Mutations in a minibinder designed against a Uma2 family endonuclease

The target was a Uma2 family endonuclease from Actinomycetes, possibly a single domain of it, with this sequence: MTVDDMALLPPDVGRYELVGGRVELSHPQVLWHARAVSRLAYAVGLRAPRGLEVLFAPVVIFNDERTHCRRPDLTVFSRDAWAEPWLASPPLLAVEVASAETAARDYRQKFFEYAEFGIPAYWIIGPDKHWPAIDEFRLDDGEYRHVQQIAGEDAFATDFPFPLRLVPHWLFADGPWRERISGEGA

The starting design was this 89-residue minibinder: MELSEILEELAEFMKENGDLDEEDIYEILREFLEEYGLEFDDVLDELEKQVKEANDDGDDDESDDFLELFFYFLKARPKYQREQRERRR

Folding the sequences together gives this model.
Amino acid sequence: MTVDDMALLPPDVGRYELVGGRVELSHPQVLWHARAVSRLAYAVGLRAPRGLEVLFAPVVIFNDERTHCRRPDLTVFSRDAWAEPWLASPPLLAVEVASAETAARDYRQKFFEYAEFGIPAYWIIGPDKHWPAIDEFRLDDGEYRHVQQIAGEDAFATDFPFPLRLVPHWLFADGPWRERISGEGA
Amino acid sequence: MELSEILEELAEFMKENGDLDEEDIYEILREFLEEYGLEFDDVLDELEKQVKEANDDGDDDESDDFLELFFYFLKARPKYQREQRERRR
């Protein structure tokens, strides 16, 4: 099965991914996950330079055969890489928001896949929504290296793909998250 | 016994004990660190090294085992650090 065949599947079942031509179905996103992804898209998008796209859950095609695709929770990519109908080159950043139910095996597979595809930055966020962490990985000579883990109410700060600050707590917590998510003006 | 050998044994133990919940995993990892007098960062550094060496050798099974354990420790560390902060206060 290719991505073109996958696009003909019933759209109301959920998000489809392809792994070696086999369809994998994501369960419906629970409310706290949708909250985190939405807040992340807001915070990252607010700071993104012109020429960068910040999109949630785009289809990304990983191989020329079009039999392997993923839908990272958030991507950042150059507008020059825009392709219709689906992205077919490595984004600058892929982000996965982990849930307690996400198997370690799923994140291991994506970890290797994203590095092989050449995605320069990969973030894993979660899984404890009450004390979340952001783990930043950067591509170094074809493999990911762990750069930092920032948890709770500490500020996550990075310079790639552009200068960003995020407080993991405010991706999930009730309260004045708009004012606090960047850690500025506290 | 070398740290890499001890970590291989831990990986086998985790696989043999099926579907552990997050609290059980945390306690197993914490007890492991205490038993061998290890810090989270020492273990994480060794596991990252072992994943790279297994990848360089083309040993996908070994790479997967060490990487899985790496993620277990990585997930546990924020809770451990928060508990240490609270204990000092």

Nothing here was measured in a laboratory; every structure and every outcome is a computational prediction.

1. The Leu67Ser/Glu68Gln mutant was predicted to bind the target less avidly than the running best, at this point the starting design. Both positions lay in the binder's fourth helix, facing a helix of the target. Leu67 had rested against the target's Arg108, Phe111 and Phe112, and the small, polar serine no longer reached Phe111. Glu68 had formed a salt bridge with Arg108, which glutamine reduced to a hydrogen bond while picking up a contact with the target's Ala104. Either the lost nonpolar surface or the lost charge pair could have been responsible, and neither mutation was kept.

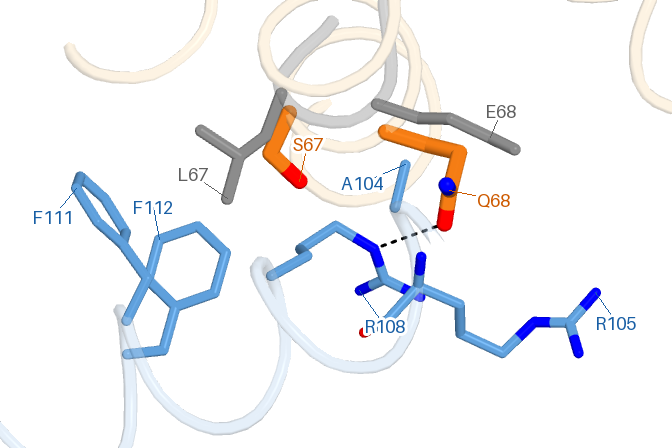
Leu67Ser/Glu68Gln beside the target's Ala104, Arg108, Phe111 and Phe112, with old side chains in gray, new ones in orange and target residues in blue. These views use one predicted model apiece and draw its polar contacts as dashes; the text counts only contacts that most of the models share.

2. Assessed next was Asp64Leu/Leu74Lys, and the binder was predicted to underperform the running best by a wide margin. In the fourth helix, Asp64 had only grazed the target's Arg108 and Phe112. Leu74 had lain against Asp135 and His146 on the target's strands, with a backbone hydrogen bond to Gln149. The mutant could not be placed reliably on the target, so there were no new contacts to read. Burying a lysine in place of a leucine may have been costly even near an aspartate, but the two mutations were not separated. Both were dropped.

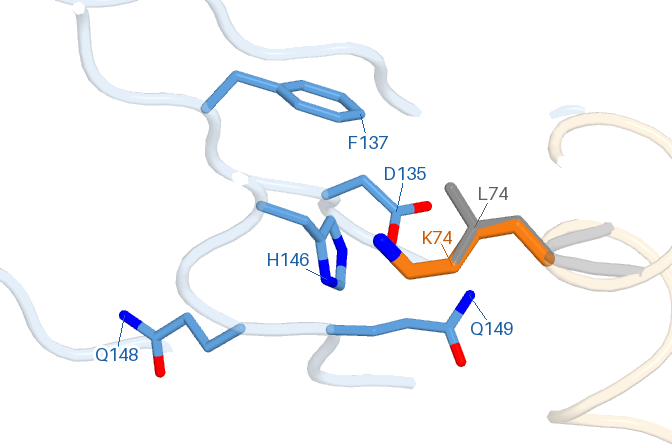
Leu74Lys, laid onto the earlier design's pose, near the target's Asp135, Phe137, His146 and Gln149.

3. In the predictions, Glu48Lys/Leu74Met was a worse binder than the running best. Glu48, in the binder's third helix, had hydrogen-bonded to the backbone of the target's His146. Lysine still touched that histidine and made a hydrogen bond to it, but an amine cannot accept a bond as a carboxylate does. Met74 kept the contacts with the target's Asp135 and Gln149, and exchanged His146 for Tyr107 and Phe137. Nearby, the binder's Phe71 lost the target's Ile124 and gained Ala104, suggesting that the helix had settled differently. The starting design stayed in place.

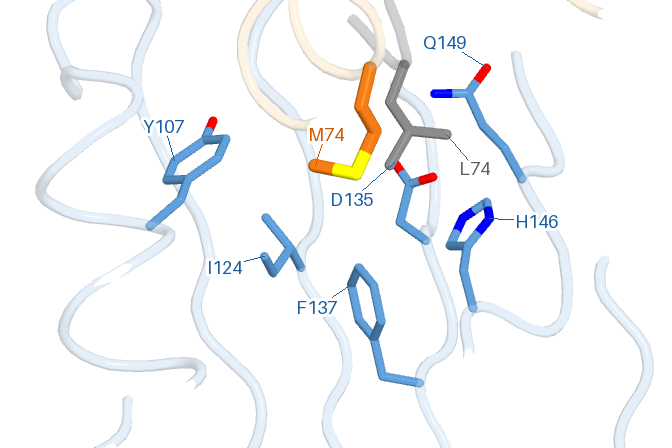
Leu74Met among the target's Tyr107, Asp135, Phe137, His146 and Gln149.

4. The Lys52Ser mutant was expected to bind more avidly than the running best. Lys52, in the third helix, had formed a salt bridge with Glu143 on a target strand. Serine made a hydrogen bond to the same glutamate, and the binder's Asn55 gained one as well. Giving up a salt bridge may seem a poor trade, but an exposed lysine is flexible and well hydrated, so its charge pairs are often worth little. The shorter side chain perhaps allowed a closer fit. This mutant became the running best.

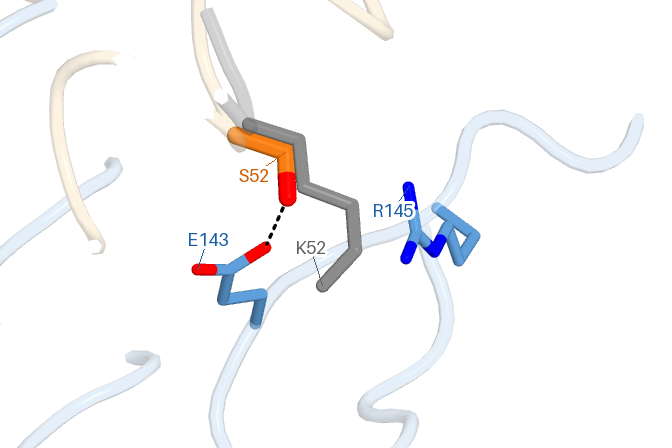
Lys52Ser beside the target's Glu143 and Arg145.

5. With Leu74Gln alone, the binder was predicted to fall far short of the running best. Glutamine kept the backbone hydrogen bond to the target's Gln149 and added a hydrogen bond to Asp135, but lost leucine's contact with His146. Other contacts shifted too, with the binder's Val51 leaving the target's Phe112 and its Pro78 leaving Ala151. The likely lesson was that this spot suited a nonpolar side chain despite its polar neighbours, since an amide must shed water to fit there. Leu74 was retained.

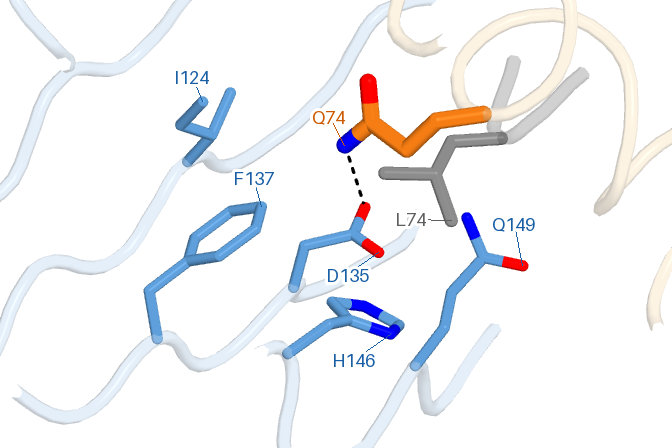
Leu74Gln near the target's Asp135, Phe137, His146 and Gln149.

6. As modelled, Glu48Ile was a much worse binder than the running best. Glu48 had lain along the target's Arg145 while hydrogen-bonding to the backbone of His146. Isoleucine did neither and merely brushed the target's Phe111 and Tyr144. The binder's Asn55 also lost its bond to Glu143, and its Phe71 lost contact with Phe137. This single mutation suggested that the third helix relied on a hydrogen-bond acceptor at position 48, which also fitted the earlier result with lysine. The glutamate stayed.

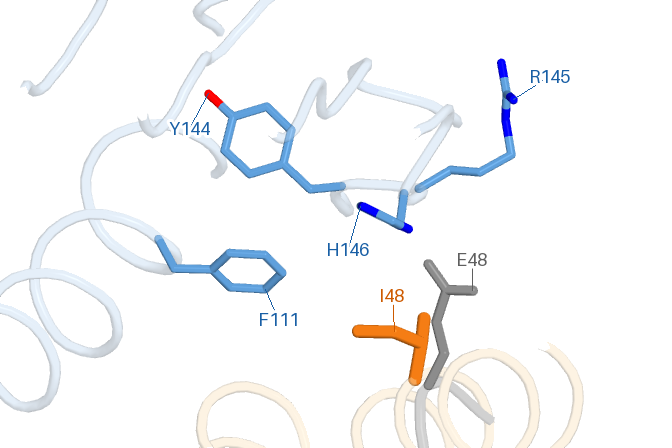
Glu48Ile near the target's Phe111, Tyr144, Arg145 and His146.

7. The Asn55Lys/Lys75Phe mutant was predicted to bind more avidly than the running best. In the third helix, position 55 gave up its hydrogen bond to the target's Glu143, and the new lysine lay against Phe112 instead. In the fourth helix, Lys75 had hardly reached the target's Pro127, whereas phenylalanine settled against both Pro127 and Ile124. A ring covering these nonpolar side chains was a plausible source of the gain, although the lysine's hydrocarbon stem may have helped too. Both mutations were carried forward.

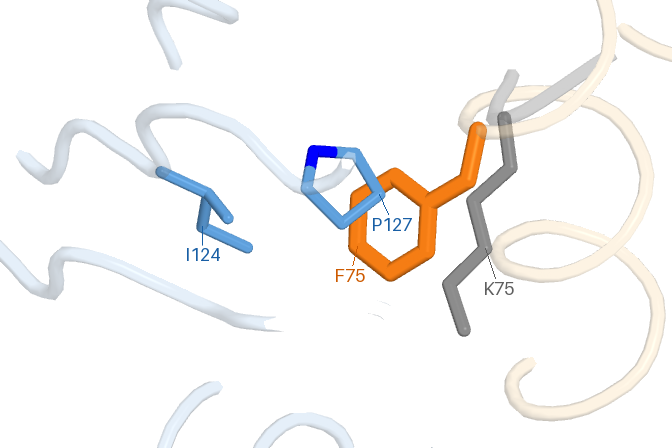
Lys75Phe beside the target's Ile124 and Pro127.

8. On assessment of Phe70Leu/Phe75Tyr, the binder was expected to underperform the running best. Phe70, in the fourth helix, had rested on the target's Phe137 and His146, and the smaller leucine made no lasting contact with the target. Tyr75 kept the target's Pro127 but traded Ile124 for Ala103, perhaps because its hydroxyl fitted poorly against a nonpolar surface. The binder's Arg77 also lost its hydrogen bond to Gln149, though it now lay against that residue. The cost could not be assigned to either mutation alone, and both phenylalanines remained.

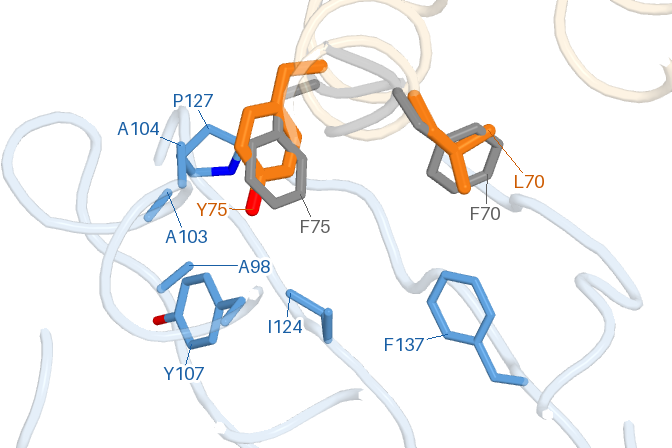
Phe70Leu/Phe75Tyr among the target's Ala103, Ile124, Pro127 and Phe137.

9. By prediction, Asp64Met/Phe71Met/Pro78Ala was a better binder than the running best. All three positions lay in the fourth helix. Asp64 had by now formed a salt bridge and a backbone hydrogen bond with the target's Arg108; methionine gave these up and spread across Arg108, Gln109 and Phe112. Met71 kept phenylalanine's contacts with the target's Tyr107, Phe111 and Ile124, lost Arg108 and Phe137, and gained Ala104. Pro78 had touched the target's Gln149 and Ala151, whereas alanine made a backbone hydrogen bond to Trp131 in a target loop. The binder's Ser63 also reached Phe112, and its Glu68 gained a salt bridge with Arg105. Flexible methionines may have fitted the surface more closely, and removing a proline may have relaxed the helix, but no single mutation could be credited. All three entered the running best.

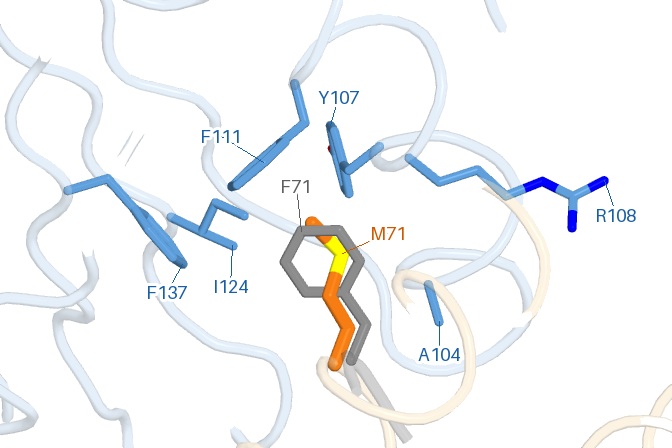
Phe71Met among the target's Ala104, Tyr107, Arg108, Phe111, Ile124 and Phe137.

10. In this new background, the Leu74Gln mutant was predicted to bind far less avidly than the running best. This time glutamine preserved leucine's contacts with the target's Asp135, His146 and Gln149, and even added a hydrogen bond to His146. The only loss was between the binder's Ser63 and the target's Phe112. The contacts did little to explain so large a drop, which pointed again to the cost of burying a polar group. The mutation was discarded.

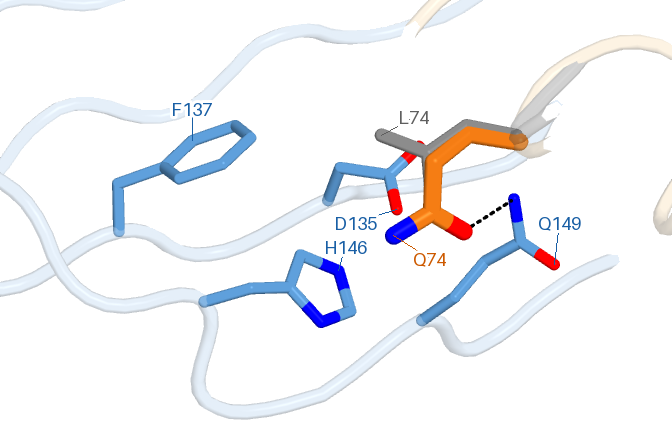
Leu74Gln with the target's Asp135, Phe137, His146 and Gln149.

11. With Glu22Leu/Met64Leu/Arg82Lys, the binder was expected to perform much like the running best. In the second helix, Leu22 kept glutamate's contact with the target's Ala100 and added Pro127. Leu64 stayed on the target's Arg108 and Phe112, losing Gln109 but making a backbone hydrogen bond to Arg108. Further along the fourth helix, Lys82 reproduced arginine's salt bridge with Asp128 and its contact with Trp131, both in a target loop. The largely conserved contacts suited the outcome, although small gains and losses might have cancelled. The running best was unchanged.

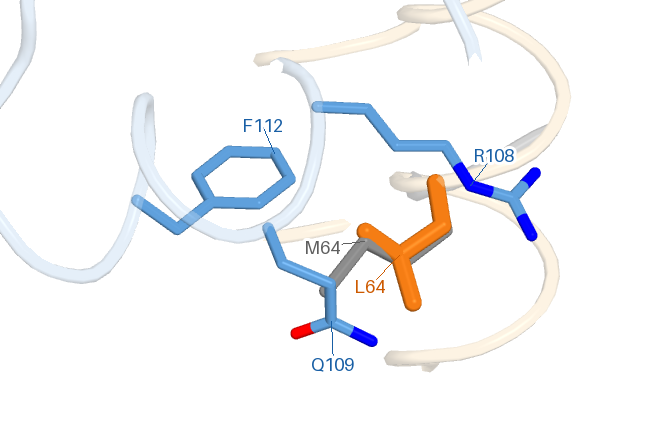
Met64Leu beside the target's Arg108, Gln109 and Phe112.

12. The computed result made Glu22Leu/Met64Leu/Leu74Gln a far worse binder than the running best. No dependable placement on the target emerged, so the former contacts of positions 22, 64 and 74 could not be compared with new ones. The two leucines had just been tolerated, whereas Gln74 had been damaging on its own, making the glutamine the likeliest cause. None of the mutations was kept.

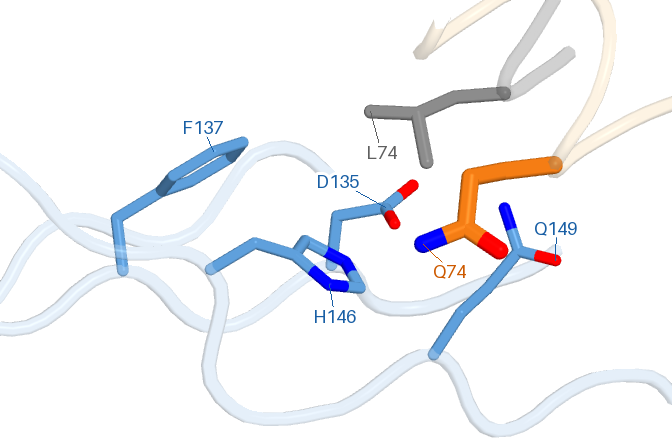
Leu74Gln in the vicinity of the target's Asp135, Phe137, His146 and Gln149.

13. The Met64Leu/Leu67Ala/Leu74Gln mutant was expected to bind much less avidly than the running best. Leu64 lost methionine's contact with the target's Gln109. Ala67 reached only Phe112, where leucine had also covered Arg108 and Phe111, and the binder's Met71 lost Phe111 as well. Gln74 added hydrogen bonds to the target's His146 and Gln149, to no apparent benefit. Thinner packing on the target helix may have hurt, but Gln74 alone had already produced a large drop, so the alanine's share was unknown. This mutant was set aside.

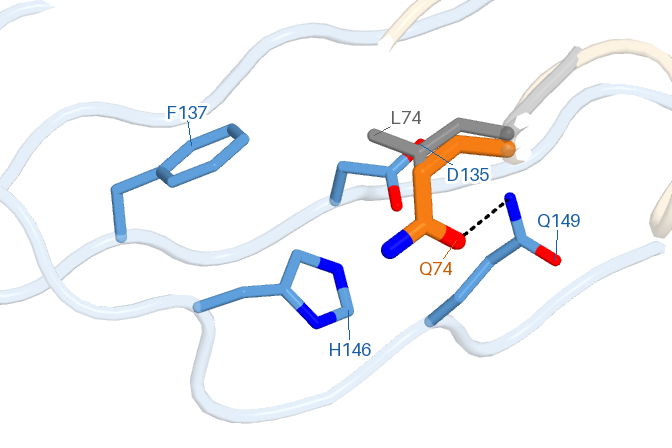
Leu74Gln facing the target's Asp135, Phe137, His146 and Gln149.

14. Given Leu74Gln/Arg82Lys, the binder was predicted to underperform the running best severely. Lys82 maintained arginine's contacts with the target's Asp128 and Trp131. Gln74 held leucine's contacts and again added a hydrogen bond to the target's His146. The interface looked intact, as it had with Leu74Gln alone in this background, so the polarity of position 74 remained the probable explanation. The pair was not adopted.

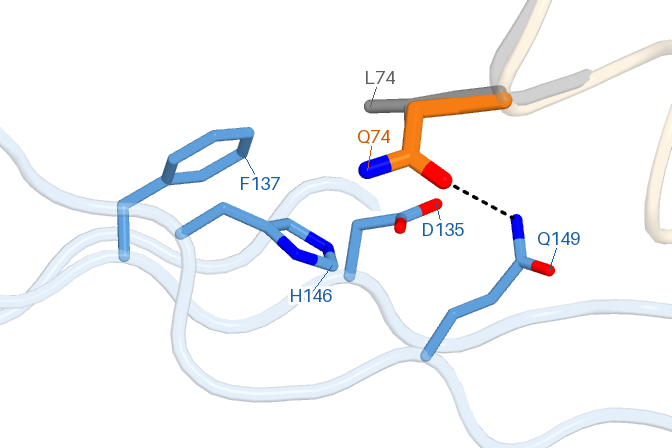
Leu74Gln next to the target's Asp135, Phe137, His146 and Gln149.

15. On its own, Arg82Lys was predicted to be about as good a binder as the running best. Lysine formed the same salt bridge with the target's Asp128 and lay against Trp131 as arginine had. Either long, positively charged side chain apparently served here, which supported blaming Gln74 for the preceding result. Arg82 was left in place.

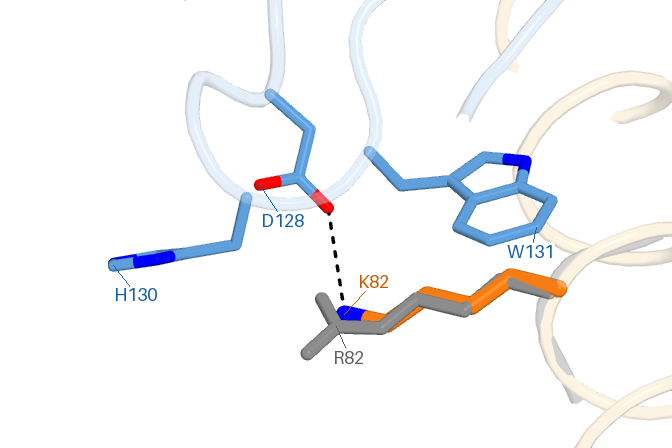
Arg82Lys beside the target's Asp128, His130 and Trp131.

The best design overall was therefore the ninth mutant, which differed from the start by Lys52Ser/Asn55Lys/Asp64Met/Phe71Met/Lys75Phe/Pro78Ala. It was predicted to bind far better than the starting design, with a confidently modelled interface.

Its sequence was: MELSEILEELAEFMKENGDLDEEDIYEILREFLEEYGLEFDDVLDELEKQVSEAKDDGDDDESMDFLELFMYFLFARAKYQREQRERRR

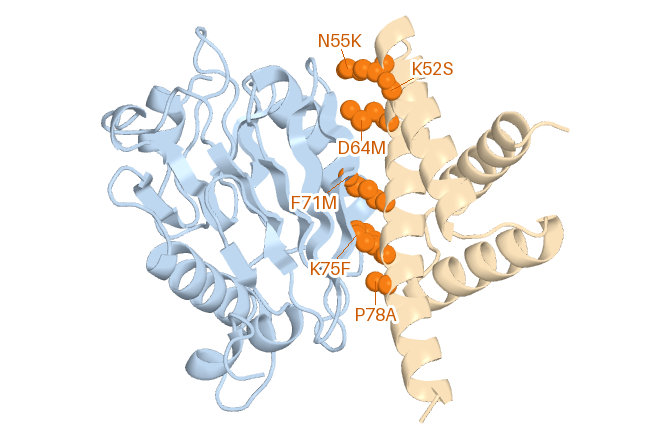
The whole final complex, with the target in pale blue, the binder in pale orange and the side chains that differ from the start as orange spheres.

Taken together, the predictions favored a binder whose fourth helix presented a long nonpolar face to the target. They favored methionine or leucine at position 64 and leucine at 67, against the target helix bearing Arg108, Phe111 and Phe112. Beyond these, they favored Phe70 on the target's Phe137 and His146, Met71 on Tyr107, Phe111 and Ile124, Phe75 on Ile124 and Pro127, and alanine over proline at 78. These preferences all came from combined mutations. The evidence was firmest for Leu74, against the target's Asp135 and His146, where no replacement tried was part of an improvement.

Around that face, the predictions favored specific polar groups: Glu48 bonding to the backbone of the target's His146, a small serine at 52 beside Glu143, and arginine or lysine at 82 between Asp128 and Trp131. The best design also kept Glu68 paired with the target's Arg105 and Arg108, and laid Lys55 against Phe112. The predictions argued against shrinking positions 67 and 70, with less certainty, and most strongly against a nonpolar residue at 48 or a polar one at 74, even when the latter offered extra hydrogen bonds.